# Fitting a minibinder to an exposed hydrophobic patch

Exposed tryptophans, phenylalanines and isoleucines offer a binder plenty of oily surface to bury, but few polar groups to fix its orientation. Such a patch, edged with charged residues, is the site here, on a dienelactone hydrolase domain-containing protein from Asticcacaulis. Nothing below is measured; structures and outcomes alike are predictions.

Target sequence: MTQGFDIGGHWQKLMSHMTVYGPDDGVARPAVLLFHGSGGVREHLHDYARAAAEAGWRAFVVDSYGHRGWKRWFSFIFISTLILFHGHERTVDVRAALWGVKQRADVDPTKIVLAGWSHGSWTIMDLMTLEPDTSDLLHGVAGLFLVYPYIGPKSLTPRHGWRWWPKTMLIVSDQDHITAKAFTQSVFADLKVQGLPLEIRHFDATHAYDEPDFAIDWPPRQPMRHHPQATKETIAAFVDFLKGI

Starting binder, 65 residues: GLPPEVERTLEVAAAILRRRLGPAAEDVIAFVRQLAKIGVPDDARAEEFDERRLRDDPLYRRLDQ

Here is the predicted structure of the unmutated complex.
């Protein structure tokens, strides 16, 4: 009777639901794994992945919904409402992707960056709270790039802190009404006191500001709007972060 | 309107949100309806949302009790 996580089996389901960027030259390169928000894989993640590839990284856009058969409307109804699929439950995707990607001959397993957006950032943060991974899974995770993370009652970080301390860049949307700015700042201030190597960049922008074709103006006073300049600067910050690993 | 499958799914979520949040649920439900509209493909073919596939989803089955 099997009661543990079947990481290899999960990888088999996940591996055909990734988009890989970088030269098809067989050269072992540092790798960045990108984890989308509750809205699924959107074009902006491909923009980040292409920028990483131009900087000499191998980039993996990981689709958490494809192997589950979830449509975007389904995720908005059940996932954005926190009814289903919390960050700690989604950590299985990050773990499987790490396990599989680190085995590639064209990846340097000692230089891995995990990048997340909203729900994807929450997932990565929850992963950092877990008890020691006996398989050395997080060995080689050299950095975290966390864009407007969701942090709320179901998040593990505020209650448990982290057990893994990769260099971290946090991107804060100052007009984010999904997670209060002050709460995000408080959570990361505590992590910094505990020793997290942390850099924070602020943009005067809403949640999902880096999605070109995404806009919401209802309910009033909680808009989500594309901010082209902040998007450009965030991608530049992402590339600079990768180069400093 | 939204495709029938999406409307039905919204009603299930609405019932759960009302139980958890009471009167505050209505603002959340209204917001989620707007998001769901954005999430439906532009050529919103209701036939693409086969109810049998949704019912067979392990997460949906947990909600259906």
């Amino acid at each position: 009777m099997t009661q543990g996580f079947d990481i290899g089996g999960h990888w088999q389901k996940l591996m055909s639901h990734m988009t890989v960027y970088g030269p098809d030259d067989g050269v072992a390169r540092p790798a960045v794994l990108l984890f989308h928000g509750s809205g699924g894989v959107r074009e902006h993640l491909h923009d980040y992945a292409r920028a990483a590839a131009e900087a000499g990284w191998r980039a993996f856009v990981v689709d958490s919904y494809g192997h589950r058969g979830w449509k975007r409307w389904f995720s908005f109804i059940f996932i954005s409402t926190l009814i289903l699929f919390h960050g700690h439950e989604r950590t299985v995707d990050v773990r499987a992707a790490l396990w599989g990607v680190k085995q590639r001959a064209d990846v340097d397993p000692t230089k891995i960056v995990l990048a997340g957006w909203s729900h994807g950032s929450w997932t990565i943060m929850d992963l950092m709270t877990l008890e020691p991974d006996t398989s050395d899974l997080l060995h080689g995770v050299a950095g975290l790039f966390l864009v407007y993370p969701y942090i709320g009652p179901k998040s593990l970080t505020p209650r448990h802190g982290w057990r893994w301390w990769p260099k971290t860049m946090l991107i804060v949307s100052d007009q984010d009404h999904i997670t209060a700015k002050a709460f995000t700042q408080s959570v990361f201030a505590d992590l910094k006191v505990q020793g997290l190597p942390l850099e924070i960049r602020h943009f005067d922008a809403t949640h999902a500001y880096d999605e070109p074709d995404f806009a919401i103006d209802w309910p009033p006073r909680q808009p989500m709007r594309h901010h082209p300049q902040a998007t450009k600067e965030t991608i530049a910050a992402f590339v600079d972060f990768l180069k400093g690993i | 309107g939204l495709p029938p499958e999406v409307e039905r799914t919204l009603e299930v979520a609405a019932a759960i949100l009302r139980r958890r949040l009471g009167p505050a649920a209505e603002d959340v439900i209204a917001f989620v309806r707007q998001l769901a509209k954005i999430g439906v493909p532009d050529d919103a073919r209701a036939e693409e949302f086969d109810e049998r596939r949704l019912r067979d989803d392990p997460l949906y089955r947990r909600l259906d009790q």

Binder helices 1 and 2 initially cover target W73, I77 and their neighbors, while helix 4 lies against target W70, F78 and L84. Each step makes one or two substitutions in the template, the best design so far.

## Step 1: V28E

In which direction does V28E push predicted binding? Upward. V28, on binder helix 2, has no stable partner, whereas glutamate forms a salt bridge with target R221. Binder F31 also settles against that arginine. Pairing opposite charges probably explains the gain, and V28E is carried forward.

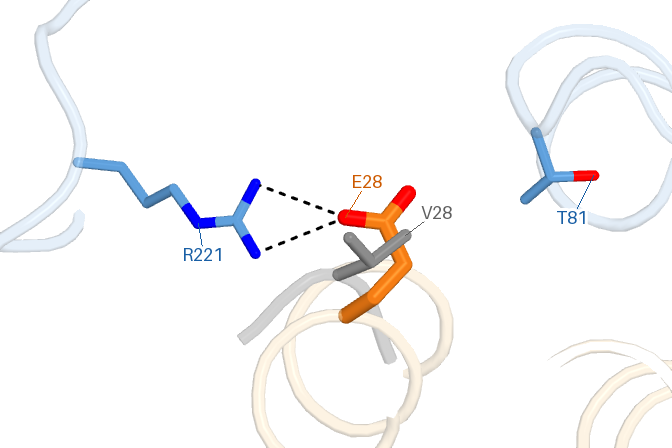
V28E near target T81 and R221, with the old side chain gray, the new one orange and target residues blue. Throughout, dashed lines are the polar contacts of just the one model drawn; the description keeps to bonds found in a majority of the models.

## Step 2: L59Y

Following L59Y, how does the binder compare with the template? It is predicted to bind worse. On binder helix 4, leucine rests against target W70, L84 and F85. With tyrosine the binder shifts, and this position meets target G22 and P23 instead. Leaving the hydrophobic cluster may be the cost. The template stands.

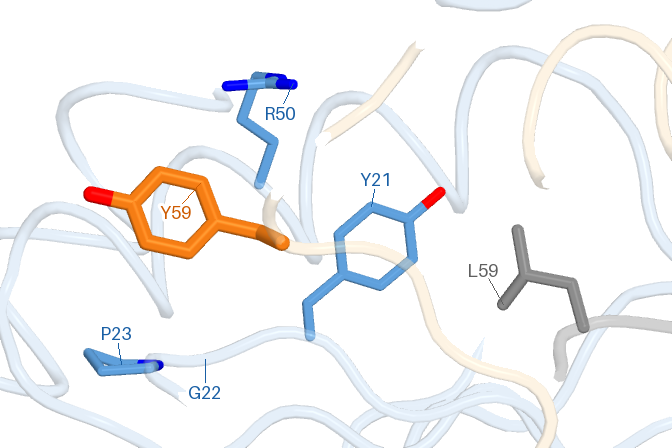
L59Y near target Y21, G22 and P23, with the old binder overlaid on the new pose.

## Step 3: T9A

Does T9A reduce predicted binding? No, it increases it. On binder helix 1, threonine touches target W73, I77 and F78; alanine keeps the two aromatic contacts. A small side chain with no hydroxyl to bury plausibly suits this nonpolar spot. T9A joins the template.

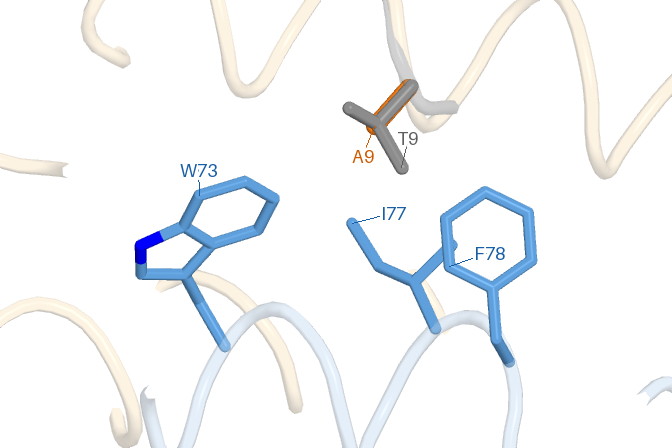
T9A beside target W73, I77 and F78.

## Step 4: D42A and L59Y

For predicted binding, is D42A with L59Y an upgrade or a downgrade? An upgrade. Binder loop position 42 makes no lasting target contact before or after. Binder L59 touches only target E89 in this template, while tyrosine lies against target W70, L84 and F85, good partners for a ring. Yet L59Y hurts in step 2, so context seems to matter, and neither substitution can take sole credit. Both are kept.

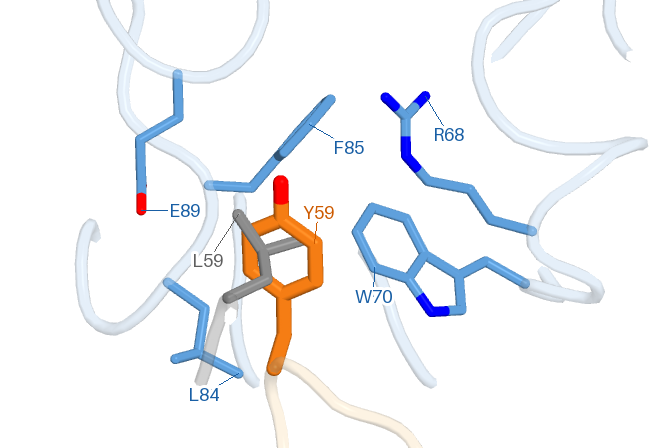
L59Y among target W70, L84, F85 and E89.

## Step 5: V6P

Is V6P predicted to strengthen or weaken binding? To weaken it. Both residues touch target W73, but binder D57 loses its hydrogen bond to target W70. Proline lacks a backbone amide hydrogen and may disturb helix 1. Valine stays.

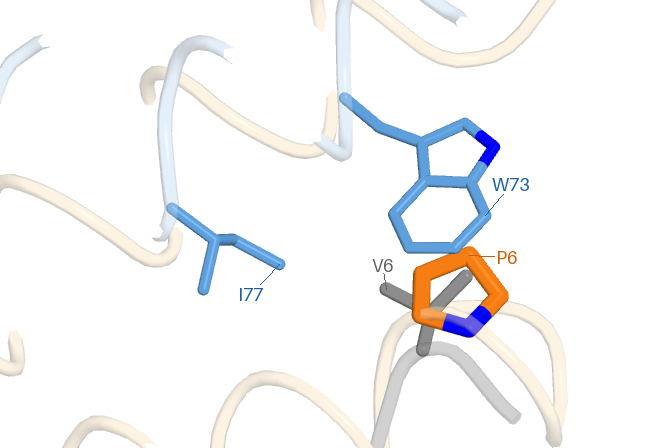
V6P beside target W73 and I77.

## Step 6: A9S

Does A9S do anything to predicted binding at all? Yes, it weakens it greatly. Alanine now contacts target I77 and F78, whereas serine contacts W73 and F78. Like the original threonine, serine brings a hydroxyl among nonpolar groups, where shedding water is probably costly. Alanine stays.

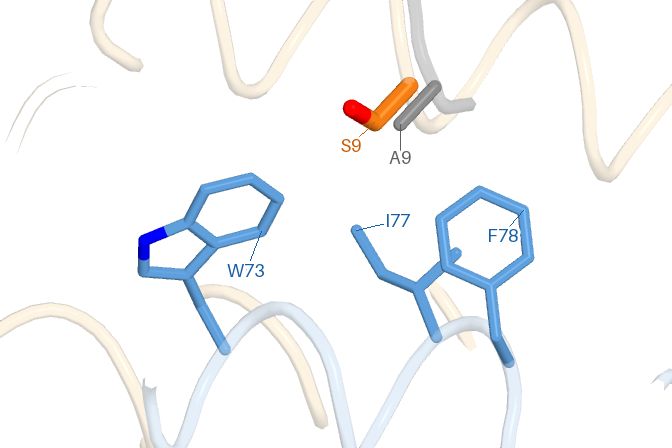
A9S beside target W73, I77 and F78.

## Step 7: V6P and L63A

In which direction do V6P and L63A together push predicted binding? Steeply downward. Proline still touches target W73, but the binder moves, and position 63 on helix 4 leaves target F78, I83 and L84 for M18 and R104. The drop exceeds that of V6P alone, suggesting that the leucine's packing matters. Neither is kept.

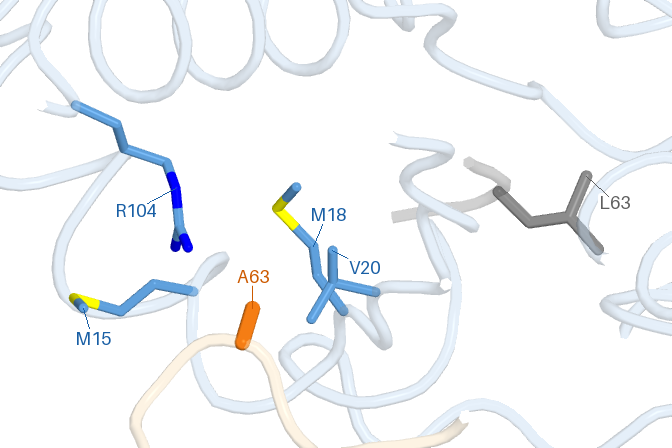
L63A near target M15, M18 and R104, with the old binder overlaid on the new pose.

## Step 8: A9S and L63A

Following A9S and L63A, how does the binder compare with the template? It is predicted to bind far worse. Serine trades target I77 for W73, and in a shifted pose position 63 again leaves its hydrophobic partners for target M18. A9S alone is already very damaging, so the share due to L63A is unclear. The template stands.

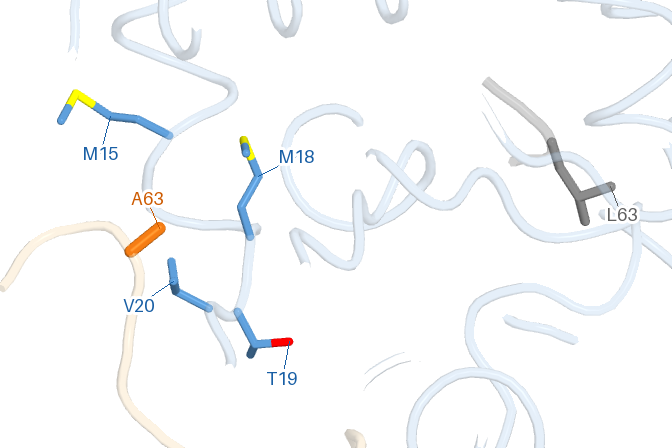
L63A near target M15, M18 and V20, with the old binder overlaid on the new pose.

## Step 9: L63A

Does L63A alone reduce predicted binding? Yes, it does. Leucine spans target F78, I83 and L84, while alanine finds no consistent contact and the pose changes. The larger side chain appears to anchor helix 4, and it is retained.

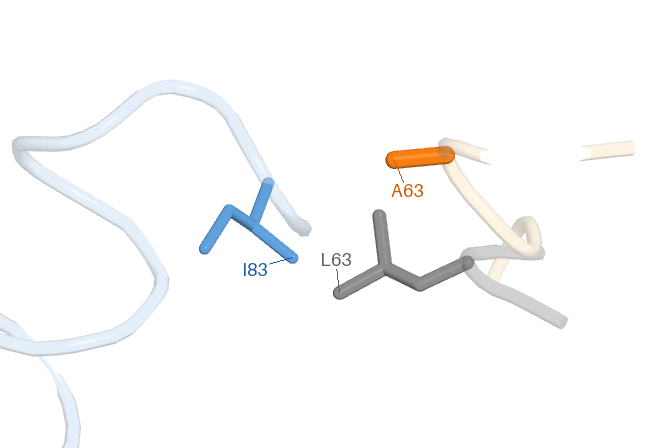
L63A near target I83, with the old binder overlaid on the new pose.

## Step 10: V6P and A9S

For predicted binding, is V6P with A9S an upgrade or a downgrade? A large downgrade. The template's two residues cover target W73, I77 and F78, but the variant cannot be placed reliably, so its contacts are unknown. Each substitution also hurts alone, and neither is kept.

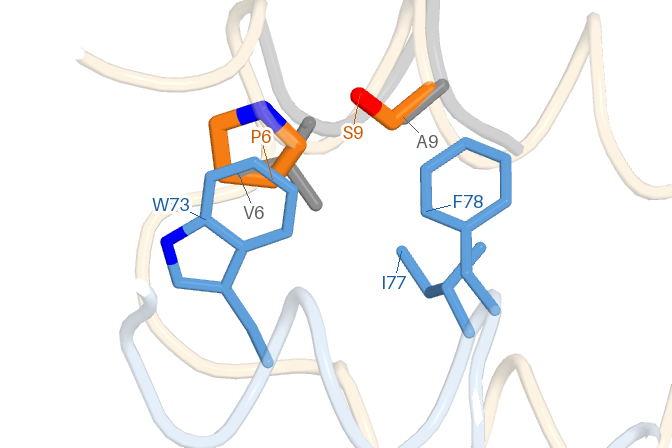
V6P and A9S with target W73, I77 and F78.

## Step 11: A36F

Is A36F predicted to strengthen or weaken binding? To weaken it sharply. Alanine on binder helix 2 sits against target I77; phenylalanine also reaches W73 and F76. However, binder A9 loses target I77, and binder R20 loses its hydrogen bond to the backbone of target T81. The ring may wedge apart a close fit. Alanine stays.

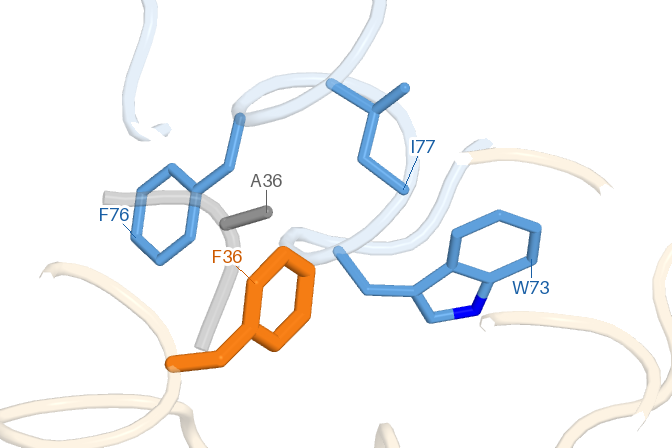
A36F near target W73, F76 and I77, with the old binder overlaid on the new pose.

## Step 12: A36E and V40A

Do A36E and V40A do anything to predicted binding at all? Yes, they weaken it greatly. Position 36 gives up target I77 and only grazes F76 as the binder shifts, while loop position 40 still touches target W73. A charge facing nonpolar surface is a plausible cause, but neither substitution is tested alone. Both are dropped.

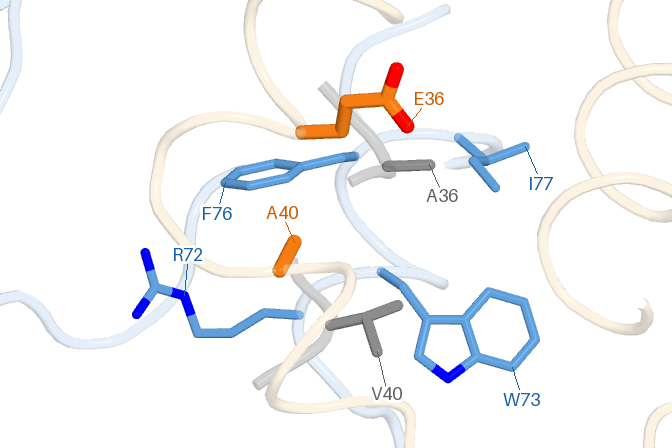
A36E and V40A near target R72, W73, F76 and I77.

## Step 13: A9L

In which direction does A9L push predicted binding? Far downward. Leucine touches target W73 and F78 but misses alanine's contact with I77, and binder E5 loses target W73. Since leucine is nonpolar, its bulk is the likely problem. The template keeps alanine.

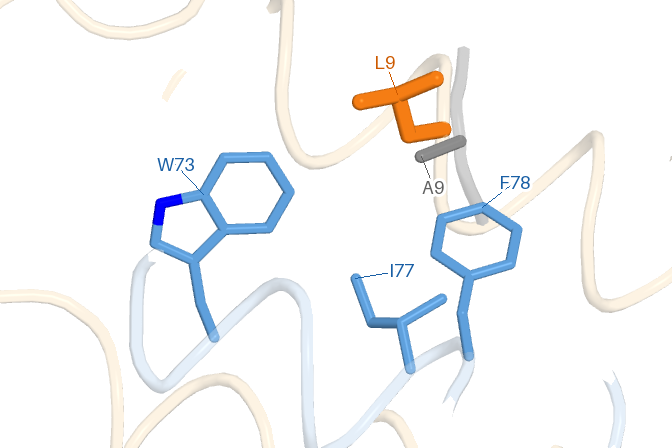
A9L beside target W73, I77 and F78.

## Step 14: V6N

Following V6N, how does the binder compare with the template? Its predicted binding is much weaker. Valine rests on target W73, while the variant's placement is too uncertain to yield contacts. A polar amide may be a poor cover for the tryptophan ring. Valine stays.

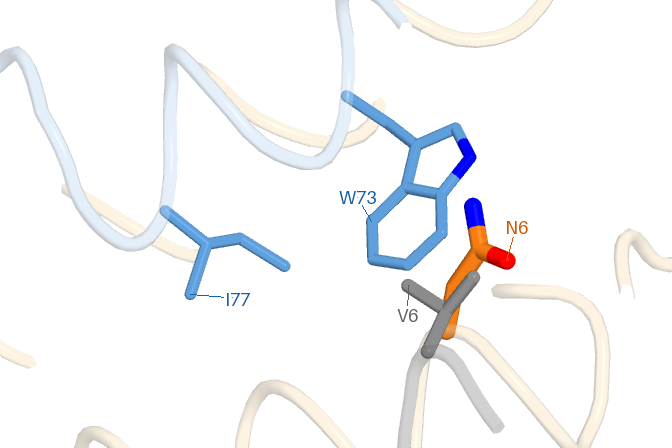
V6N with target W73 and I77.

## Step 15: D27E

Does D27E reduce predicted binding? Yes, severely. Aspartate on binder helix 2 only brushes target R221, and glutamate only brushes target W218 and P220. Binder L35 and I38 both lose target W218, but the contacts do not explain why one extra methylene costs so much. Aspartate stays.

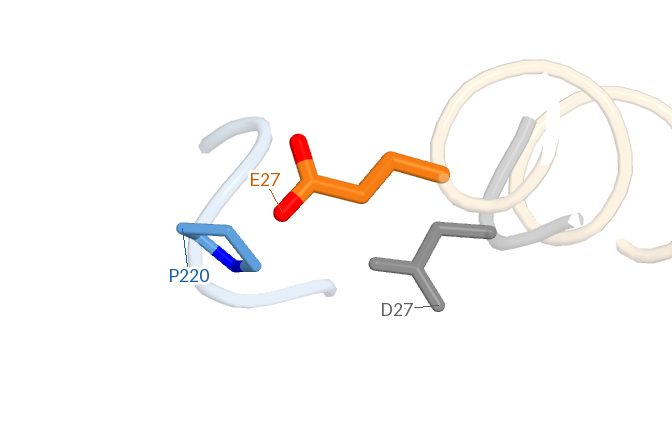
D27E near target P220.

## Step 16: L63K

For predicted binding, is L63K an upgrade or a downgrade? A large downgrade. Leucine's contacts with target F78, I83 and L84 disappear, the binder repositions, and lysine finds no stable partner. Together with L63A, this suggests that the position needs both size and hydrophobicity. Leucine stays.

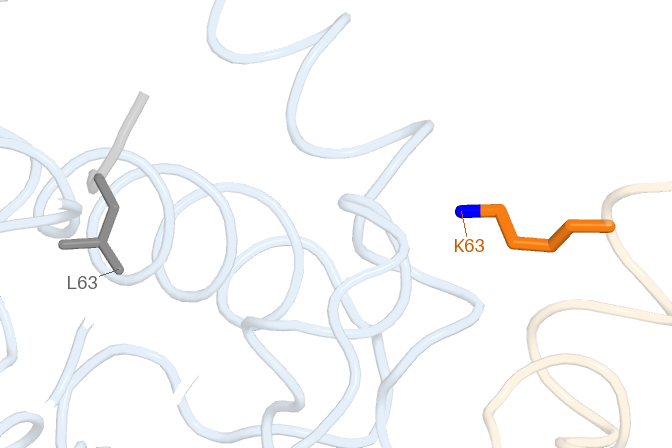
L63K with the old binder overlaid on the new pose and no target residue close enough to draw.

## Step 17: D57F

Is D57F predicted to strengthen or weaken binding? To weaken it. This binder loop aspartate hydrogen-bonds to target W70. Phenylalanine lies against target W70 and L84 instead, while binder Y59 loses target W70 and F85. The new ring sacrifices a hydrogen bond and may compete with the tyrosine. The template stands.

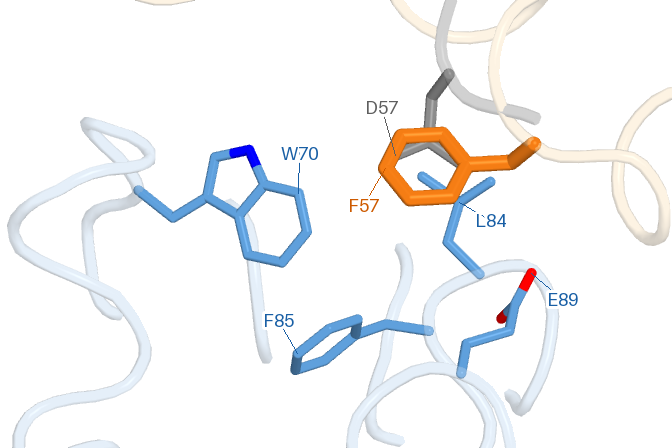
D57F near target W70, L84 and F85, with the old binder overlaid on the new pose.

## Step 18: E28A

Does E28A do anything to predicted binding at all? Yes, it weakens it greatly. The salt bridge to target R221 vanishes, alanine scarcely reaches target T81, and the pose changes. Glutamate outperforms both valine and alanine here, which points to the charge pair as the reason. E28 is retained.

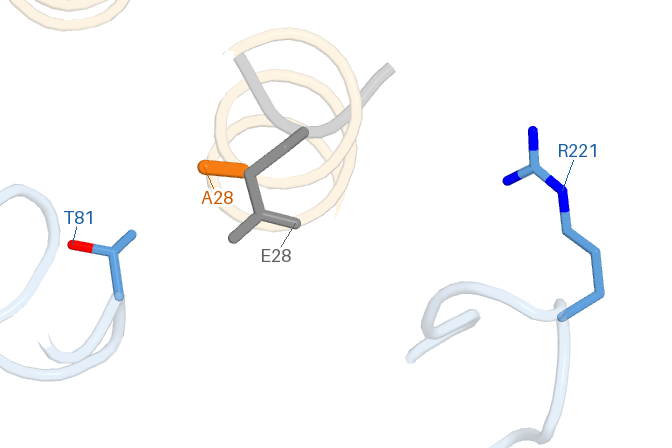
E28A near target T81 and R221.

## The resulting design

The best design comes from step 4 and carries T9A, V28E, D42A and L59Y. It is predicted to bind far better than the start, with a confidently modelled interface.

Final sequence: GLPPEVERALEVAAAILRRRLGPAAEDEIAFVRQLAKIGVPADARAEEFDERRLRDDPYYRRLDQ

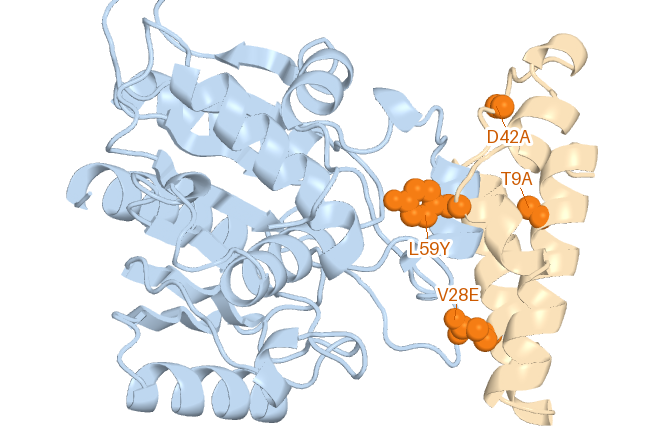
The final complex, with the target pale blue, the binder pale orange and side chains that differ from the start as orange spheres.

## What does this target want from a binder?

The predictions favor a close nonpolar fit over target W73, I77 and F78. Binder position 9 does best with alanine, ahead of threonine, serine and leucine. Position 36 also appears to need a small residue, and position 6 prefers valine to proline or asparagine.

On helix 4, they favor a large hydrophobic residue, L63, against target F78, I83 and L84. Binder Y59 fits against target W70, L84 and F85, though it appears in an improved design only alongside T9A and D42A.

At the edges, they favor specific polar pairs: binder E28 with target R221, and binder D57 with target W70. Binder D27 is also best left alone, for unclear reasons. They disfavor polar groups within the oily patch, shrinking L63, and bulk at positions 9 and 36, even when a larger side chain touches more of the target.